# A helical minibinder against glutamate racemase

The binder covers a mostly helical surface of glutamate racemase from Syntrophus aciditrophicus, where leucines, valines and prolines lie among charged side chains. It has 74 residues and meets this surface mainly through its second and third helices.

Target sequence: MNKNSPELHPIGVFDSGVGGLTVVRALMERLPFENILYFGDTARVPYGVKSVETINAYARQITEFLLRQEVKLLIIACNTMAAVARQSVESLSPVPVLDVIDAGARRAVAETRTHSVGVIGTPTTINSNAYARAICRLAPETRIFSQACALLVPLVEEGWLDHPVTRLTAQEYLRPVLAEHIDTLVLGCTHYPLLKALLQDVAGPDIHLVDSAEAMADATAELLQVQHLTNPERIPPEYRFYVTDVPLRFQQIGERFLGRSLPGVERVQL

Starting binder: FIEEMRRELERFIEEEVPEEFREFFRERLEELMEVLERLQRRRSDFPDEELRELMRRLYEVFKRWVERFVEDHQ

Predicted complex (target, then binder):
Amino acid sequence: MNKNSPELHPIGVFDSGVGGLTVVRALMERLPFENILYFGDTARVPYGVKSVETINAYARQITEFLLRQEVKLLIIACNTMAAVARQSVESLSPVPVLDVIDAGARRAVAETRTHSVGVIGTPTTINSNAYARAICRLAPETRIFSQACALLVPLVEEGWLDHPVTRLTAQEYLRPVLAEHIDTLVLGCTHYPLLKALLQDVAGPDIHLVDSAEAMADATAELLQVQHLTNPERIPPEYRFYVTDVPLRFQQIGERFLGRSLPGVERVQL
Amino acid sequence: FIEEMRRELERFIEEEVPEEFREFFRERLEELMEVLERLQRRRSDFPDEELRELMRRLYEVFKRWVERFVEDHQ
């Protein structure tokens, strides 16, 4: 194949830390012949304490790095960056930009039958109101009920994915939203796909969970098809992982999120 | 019991977390306390010893989460 062809170039995925590896996992499953570059800005987490100006500056730096790697598509896997920095990324990018909030919102609108949608996420994501705005823009009649679930992130990172403490905590978080008789629940955090089975049990069988990582992978596949950017080669893809710091336990936590062995991680400075 | 956990975590955050991140973790601590209080109100669903152990394990997950943050920012 001609290496000058843009369809052979990798998909660029970036996140503030390790959580975006759930998006990479979904991409690997959905698009098994696409090359993927992942960037995690692990040296500068948590983004939730940073000003909007700082988050935008960081997002621009990461975007410039990935564009130098000649990615064909940029995916904002970080909910915080998607909420406040989408425009900065898009204005710099000569290639298409997708983000997890838009992908999740589109899937929720497509799946809801009663137009009553719950959204769970981190306090930062929920307080930004970004999912509600995205859903409202697509389907203004939709009733949206949001719940911040601060403790689910630490529980996922501890590895307690099917644990009585996690289940009780999830029950308390979901109670107010379930009382509104939603039919669809958006999992608005990159950590929450790891809790999908537990959250399904808590929500009950009649509520459709929108996995933002799966929604992102499907949106990516559609965009590549429409833009004629799907990699036509049927050879083992290349996966590269960049971080700005390698914290203790990064390998163990990253493999849990990715769902497979994590190949060598390259430390870079922006 | 819950108040003792609060005081231990407040002290840990004050002593170990870099000043620029303390307010972030204080807010997360208040969210932990709200969940623990809701669990406490469900004590009729559990033997006292079982609920107390679950609450302590949640406290330990939170504390380890903050500890890992501190290690990562040294």
């Amino acid at each position: 194949m001609n290496k000058n062809s843009p369809e052979l170039h990798p998909i660029g995925v970036f996140d503030s830390g390790v959580g975006g590896l759930t998006v990479v996992r979904a991409l690997m499953e959905r698009l098994p012949f696409e090359n993927i570059l992942y960037f995690g800005d692990t040296a500068r987490v948590p983004y939730g304490v940073k000003s909007v100006e700082t988050i935008n500056a960081y997002a621009r730096q990461i975007t410039e790095f990935l564009l130098r790697q000649e990615v064909k598509l940029l995916i904002i896997a970080c909910n915080t960056m998607a909420a406040v920095a989408r425009q900065s990324v898009e204005s710099l990018s000569p290639v298409p930009v997708l983000d997890v909030i838009d992908a999740g919102a589109r899937r929720a609108v497509a799946e809801t039958r009663t137009h009553s949608v719950g959204v769970i996420g981190t306090p930062t994501t929920i307080n930004s109101n970004a999912y509600a705005r995205a859903i409202c823009r697509l389907a203004p009649e939709t009733r949206i009920f949001s719940q911040a679930c601060a403790l689910l992130v630490p529980l996922v990172e501890e590895g307690w994915l099917d644990h009585p403490v996690t289940r009780l905590t999830a029950q308390e978080y979901l109670r107010p939203v379930l009382a509104e008789h939603i039919d669809t629940l958006v999992l608005g955090c990159t950590h929450y796909p790891l809790l999908k089975a537990l959250l399904q049990d808590v929500a009950g069988p009649d509520i459709h969970l929108v996995d933002s990582a799966e929604a992102m992978a499907d949106a990516t596949a559609e965009l590549l098809q429409v833009q004629h950017l799907t990699n036509p080669e049927r050879i083992p893809p290349e996966y590269r992982f960049y971080v700005t710091d390698v914290p203790l336990r990064f390998q163990q936590i990253g493999e849990r999120f990715l769902g497979r062995s994590l190949p060598g991680v390259e430390r870079v400075q922006l | 019991f819950i108040e003792e956990m609060r005081r231990e975590l407040e002290r840990f955050i004050e002593e170990e977390v870099p000043e620029e991140f303390r307010e972030f973790f204080r807010e997360r601590l208040e969210e932990l306390m709200e969940v623990l209080e809701r669990l406490q109100r469900r004590r009729s669903d559990f033997p006292d010893e079982e609920l107390r152990e679950l609450m302590r394990r949640l406290y330990e997950v939170f504390k380890r989460w903050v500890e890992r943050f501190v290690e990562d920012h040294q």

All structures and outcomes here come from computed predictions, not from measurements of binding. Each candidate is made from the working design, the best so far, and compared with it. Every change is to a binder residue.

## The leucine patch and its rim

Q: Binder R38, on helix 2, lies against target E172. What does R38Y do?

A: Predicted affinity falls sharply, and no reliable bound structure emerges. A rigid ring may fit this charged rim less well than a flexible arginine. The starting binder remains the working design.

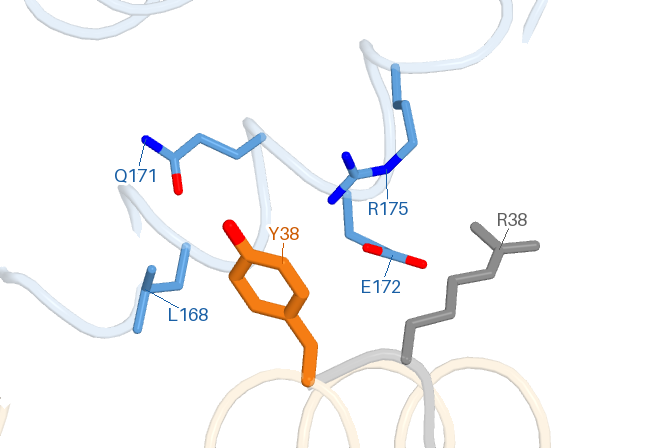
R38Y near target L168, Q171, E172 and R175, with the old side chain gray, the new one orange and target residues blue, as in all close-ups. Dashes in these pictures mark polar contacts in a single prediction; some don't hold up in repeat predictions, and the text doesn't count them.

Q: On helix 3, binder V61 nestles among target P154, L155, E158 and W160, while binder F69 rests on target P46. How do V61E and F69N fare together?

A: The candidate is far inferior by the score, and its placement is uncertain. Both changes make a hydrophobic contact polar, and the glutamate may also repel target E158, but their effects cannot be separated.

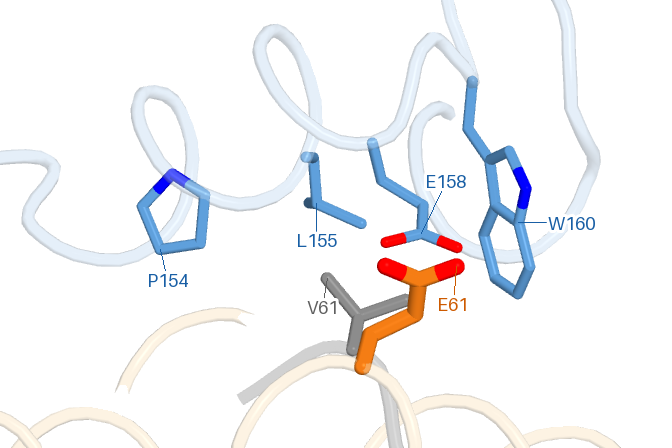
V61E, overlaid on the earlier pose, with target P154, L155, E158 and W160.

Q: Binder L58, on helix 3, contacts target L151, L155 and V165. What happens with its isomer, in L58I?

A: The modelled interface deteriorates greatly, leaving no dependable pose. Isoleucine branches closer to the backbone, so this site probably needs leucine's shape as well as its hydrophobicity.

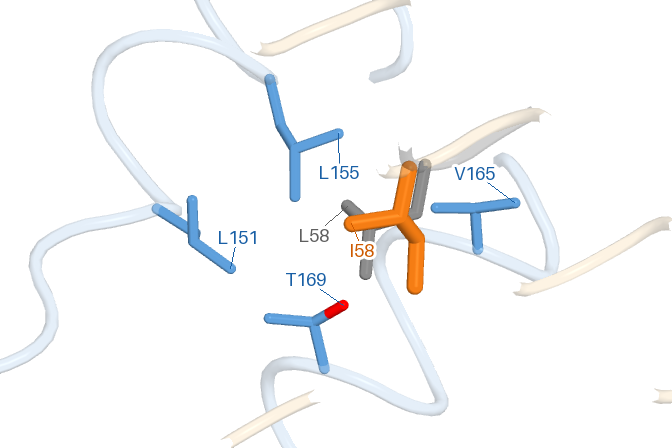
L58I with target L151, L155, V165 and T169.

Q: Binder L32, on helix 2, also touches target L151. What is the effect of L32G?

A: Predicted affinity decreases, and the binder cannot be placed with confidence. Glycine offers no side chain to cover the target leucine and may loosen the helix.

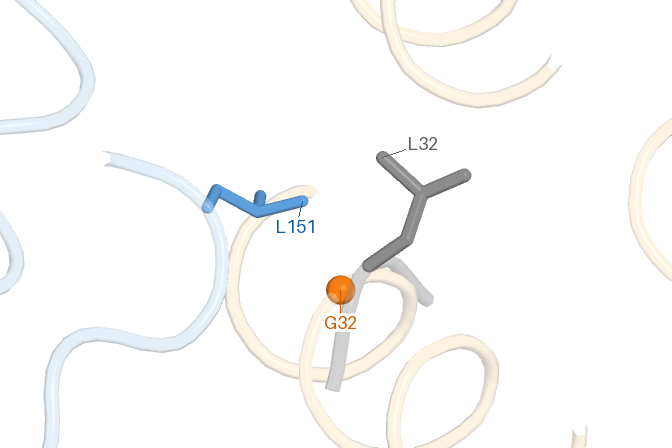
L32G beside target L151.

Q: Binder E31 sits against target A150, and binder V61 against target P154, L155, E158 and W160. What comes of E31Q with V61I?

A: The pair is predicted to be very harmful, with no trustworthy pose. Losing a charge at 31 or crowding the pocket at 61 could each be responsible.

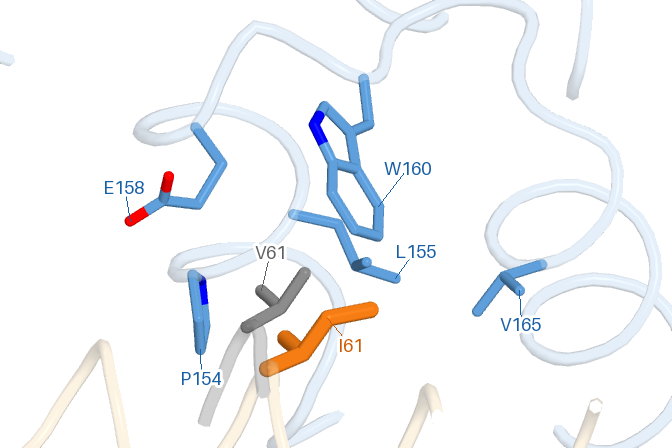
V61I among target P154, L155, E158, W160 and V165.

## The two ends of the interface

Q: Binder F21 lies on target P46 and V49. Binder R68 forms a salt bridge with target E158 but also presses against the like-charged target R249. What do F21Y and R68Y do together?

A: Predicted affinity rises greatly, and this candidate becomes the working design. Binder Y21 keeps the old packing and adds a hydrogen bond to target K50. Binder Y68 gives up the salt bridge but still lies against target R249, now without charge repulsion.

Elsewhere, binder F24 reaches target P46 and binder D72 hydrogen-bonds to the backbone of target L248, while binder H73 loses its bond to the backbone of target V45. The added hydrogen bonds and the relief of repulsion are plausible causes, though neither tyrosine can be credited alone.

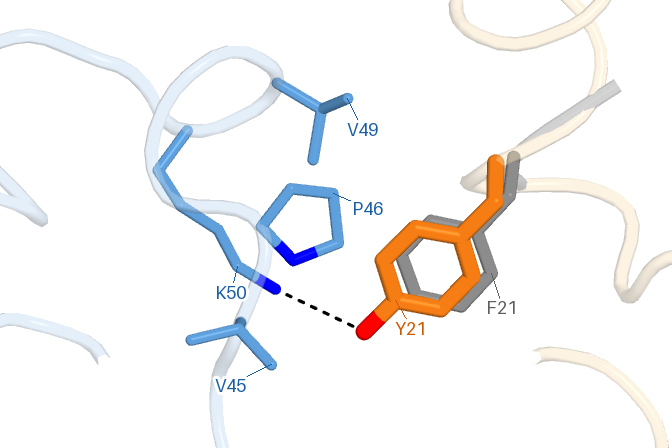
F21Y with target V45, P46, V49 and K50.

Q: Binder R42 makes a salt bridge with target E172, close to the positive target R175, and binder F69 touches target P46. How does R42E with F69W compare?

A: This candidate is much inferior by the score and has no convincing pose. The charge reversal may turn attraction to target E172 into repulsion, or tryptophan may be too bulky at 69. The working design keeps only its two new tyrosines.

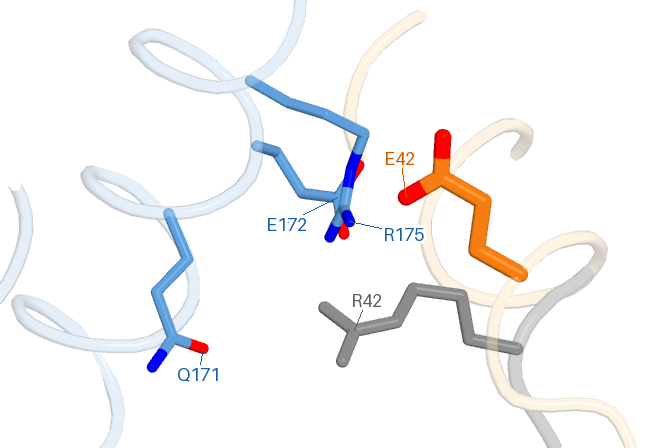
R42E, overlaid on the earlier pose, with target Q171, E172 and R175.

Q: Binder F24, on helix 2, covers target P46 and V49. What follows from F24Q?

A: Predicted affinity falls steeply, and the binding position becomes unclear. A polar amide is probably a poor substitute for a flat ring on this nonpolar loop and its adjoining helix.

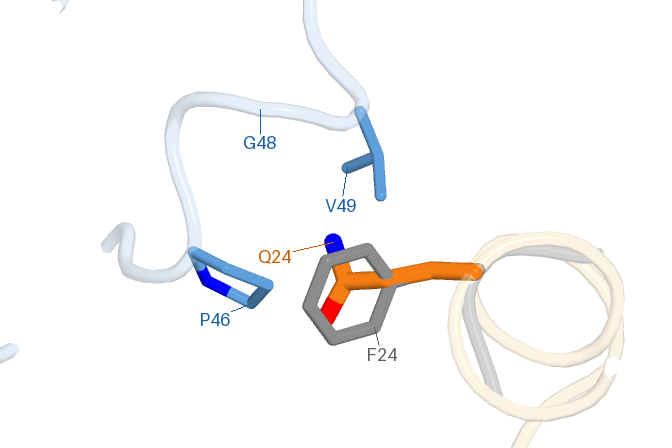
F24Q, overlaid on the earlier pose, with target P46, G48 and V49.

## Along helix 2 and its neighbours

Q: Binder L39 meets target L168 and E172. What does L39G do?

A: The modelled interface deteriorates severely, with no reliable arrangement of the two chains. Removing the side chain likely leaves a gap over target L168 and makes the helix more flexible.

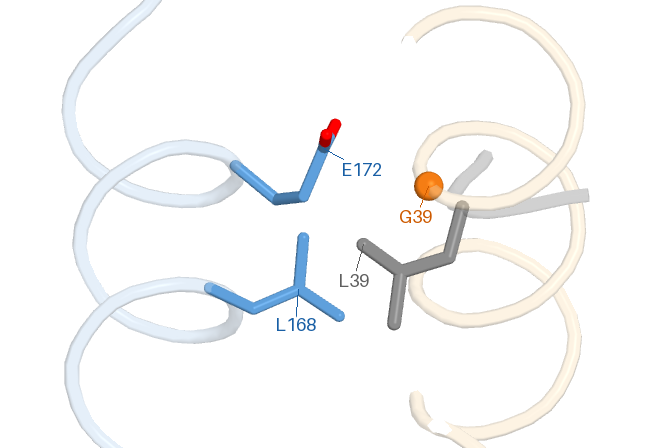
L39G near target L168 and E172.

Q: What about E31I, at the binder glutamate that touches target A150?

A: It is predicted to be very harmful, and the pose is unresolved. That small contact does not explain so large a loss. Both candidates that replace this glutamate fare badly, so its charge may matter, perhaps within the binder itself.

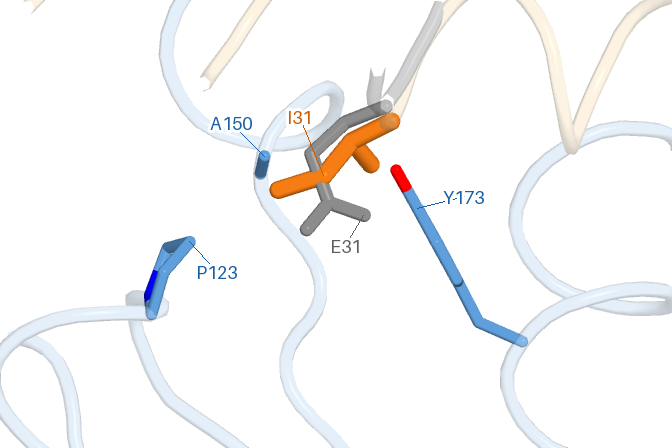
E31I, overlaid on the earlier pose, with target P123, A150 and Y173.

Q: F24L keeps the binder hydrophobic where it contacts target P46 and V49. How does it fare?

A: Predicted affinity decreases greatly, without a credible pose. Taken with F24Q, this suggests that the site needs the breadth of an aromatic ring, a common partner for proline.

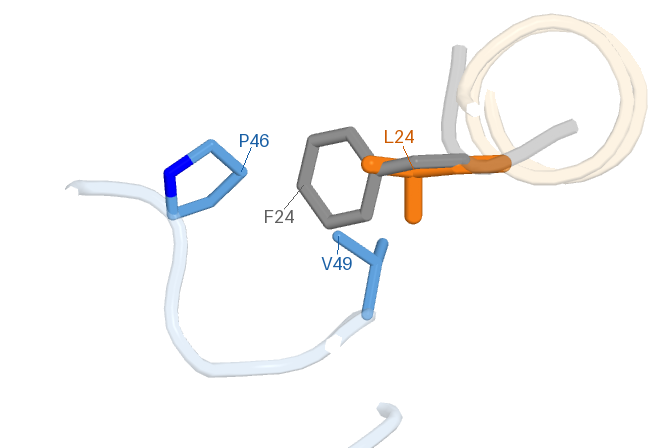
F24L with target P46 and V49.

Q: Binder R38 now only grazes target E172. Binder W65 lies on target P154 and hydrogen-bonds to target E157. What is the result of R38K with W65Y?

A: By the score the pair is far inferior, and no firm placement is found. Tyrosine may be unable to reproduce both the packing and the hydrogen-bond geometry of tryptophan, although the lysine could also contribute.

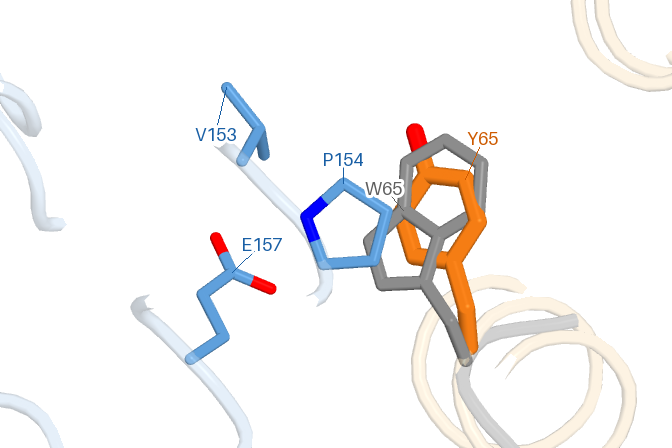
W65Y, overlaid on the earlier pose, with target V153, P154 and E157.

Q: Binder F24 rests on target P46 and V49, and binder L58 on target L151, L155 and V165. What do F24Y and L58K do together?

A: Predicted affinity falls a long way, and the complex is poorly defined. Burying a lysine among hydrophobic residues is a likely cost, which leaves open whether tyrosine alone would suit position 24.

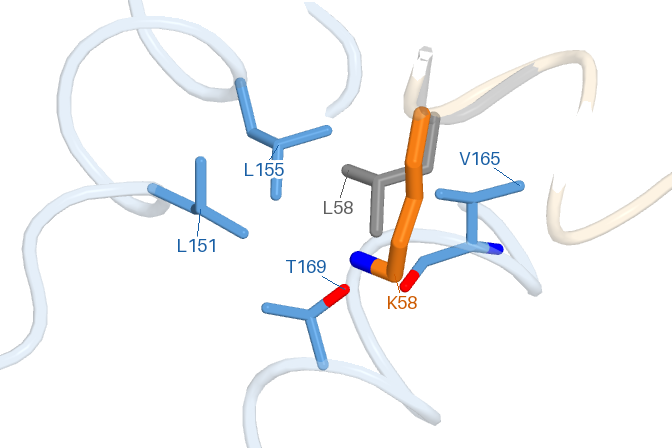
L58K, overlaid on the earlier pose, with target L151, L155, V165 and T169.

Q: Binder R38 brushes target E172, and binder F69 lies on target P46. What happens with R38E and F69A?

A: The modelled interface deteriorates, and the binder adopts a different pose. Binder E38 now touches target L168, while binder A69 scarcely reaches target P46. Lost ring packing or a new negative charge near target E172 might drive the shift.

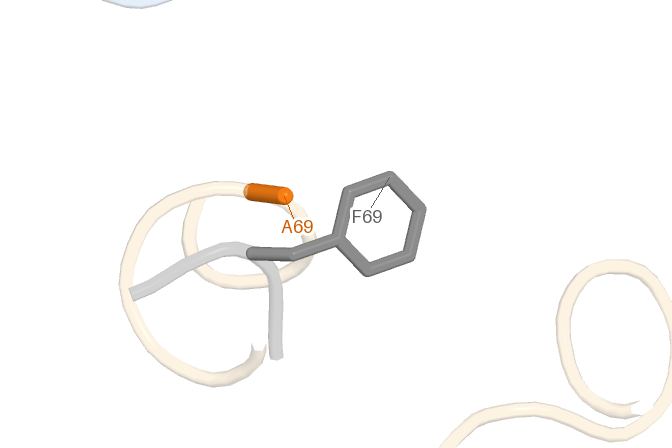
F69A, with the old binder overlaid on the new pose and no target residue near enough to draw.

Q: Binder V35, on helix 2, fits against target L151 and Y173. What does the larger side chain of V35W do?

A: The change is predicted to be very harmful. Binder W35 keeps target L151 and reaches target L168, T169 and E172, but loses target Y173. Despite these added contacts, the ring is probably too large to let the helix sit snugly.

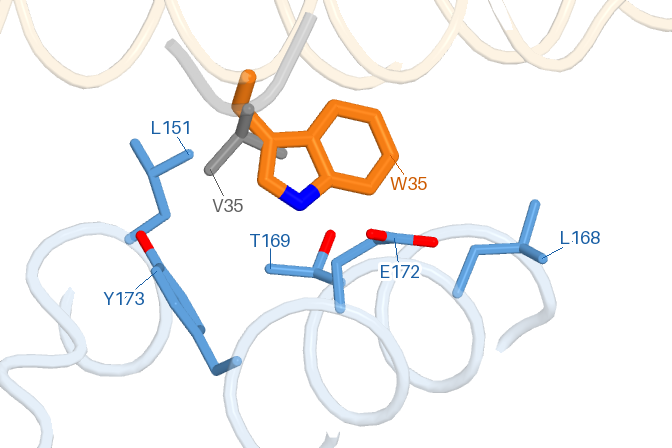
V35W among target L151, L168, T169, E172 and Y173.

Q: A turn further along, binder L39 touches target L168 and E172. What does the larger side chain of L39F do?

A: Predicted affinity increases, and this candidate becomes the working design. Binder F39 stays on target L168 and trades target E172 for T169. Binder R42 gains contact with target L168, while binder L54 leaves that residue and meets target P164. Together with L39G, this suggests a space that a larger hydrophobic side chain fills more completely.

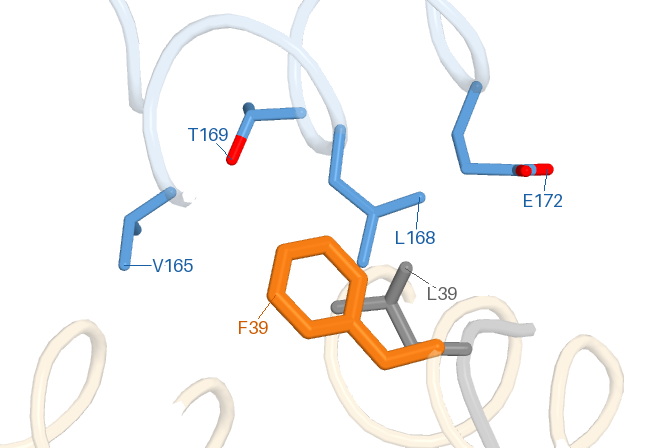
L39F with target V165, L168, T169 and E172.

## The resulting complex

The best design carries F21Y, L39F and R68Y. It is far superior to the starting binder by the score, and its interface is predicted with confidence.

Final binder: FIEEMRRELERFIEEEVPEEYREFFRERLEELMEVLERFQRRRSDFPDEELRELMRRLYEVFKRWVEYFVEDHQ

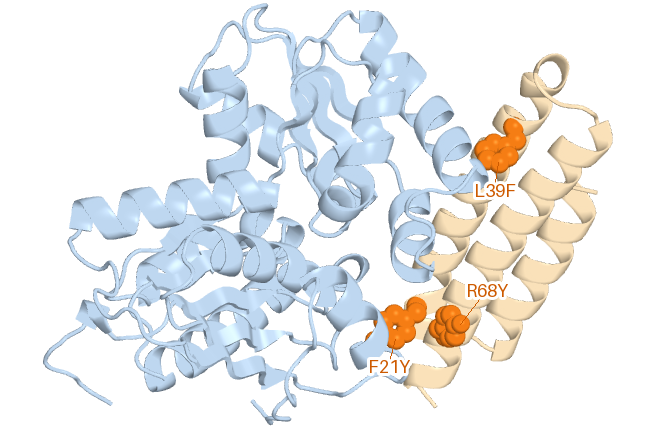
The final complex, with the target pale blue, the binder pale orange and the changed side chains as orange spheres.

## What this target wants

The predictions favor a closely fitted hydrophobic centre over target L151, L155, V165 and L168. In the binder, that means leucine at 32 and 58, a compact valine at 35 and phenylalanine at 39. Binder V61 and W65 cover the area around target P154, though they are only tested in paired changes.

Over target P46 and V49, the predictions favor aromatic rings: phenylalanine at binder position 24, tyrosine at 21 reaching target K50, and, less certainly, phenylalanine at 69. Tyrosine at 68, against target R249, is favored in combination with Y21. On the polar rim, they support keeping binder E31 and R38, and the salt bridges from binder R42 to target E172 and from binder R64 to target E158, the latter untested.

They disfavor glycine in the contact helix, polar or charged side chains on hydrophobic patches, and excess bulk at binder position 35. Even mild-looking changes such as L58I and F24L carry a large predicted cost, so shape appears to matter as much as hydrophobicity.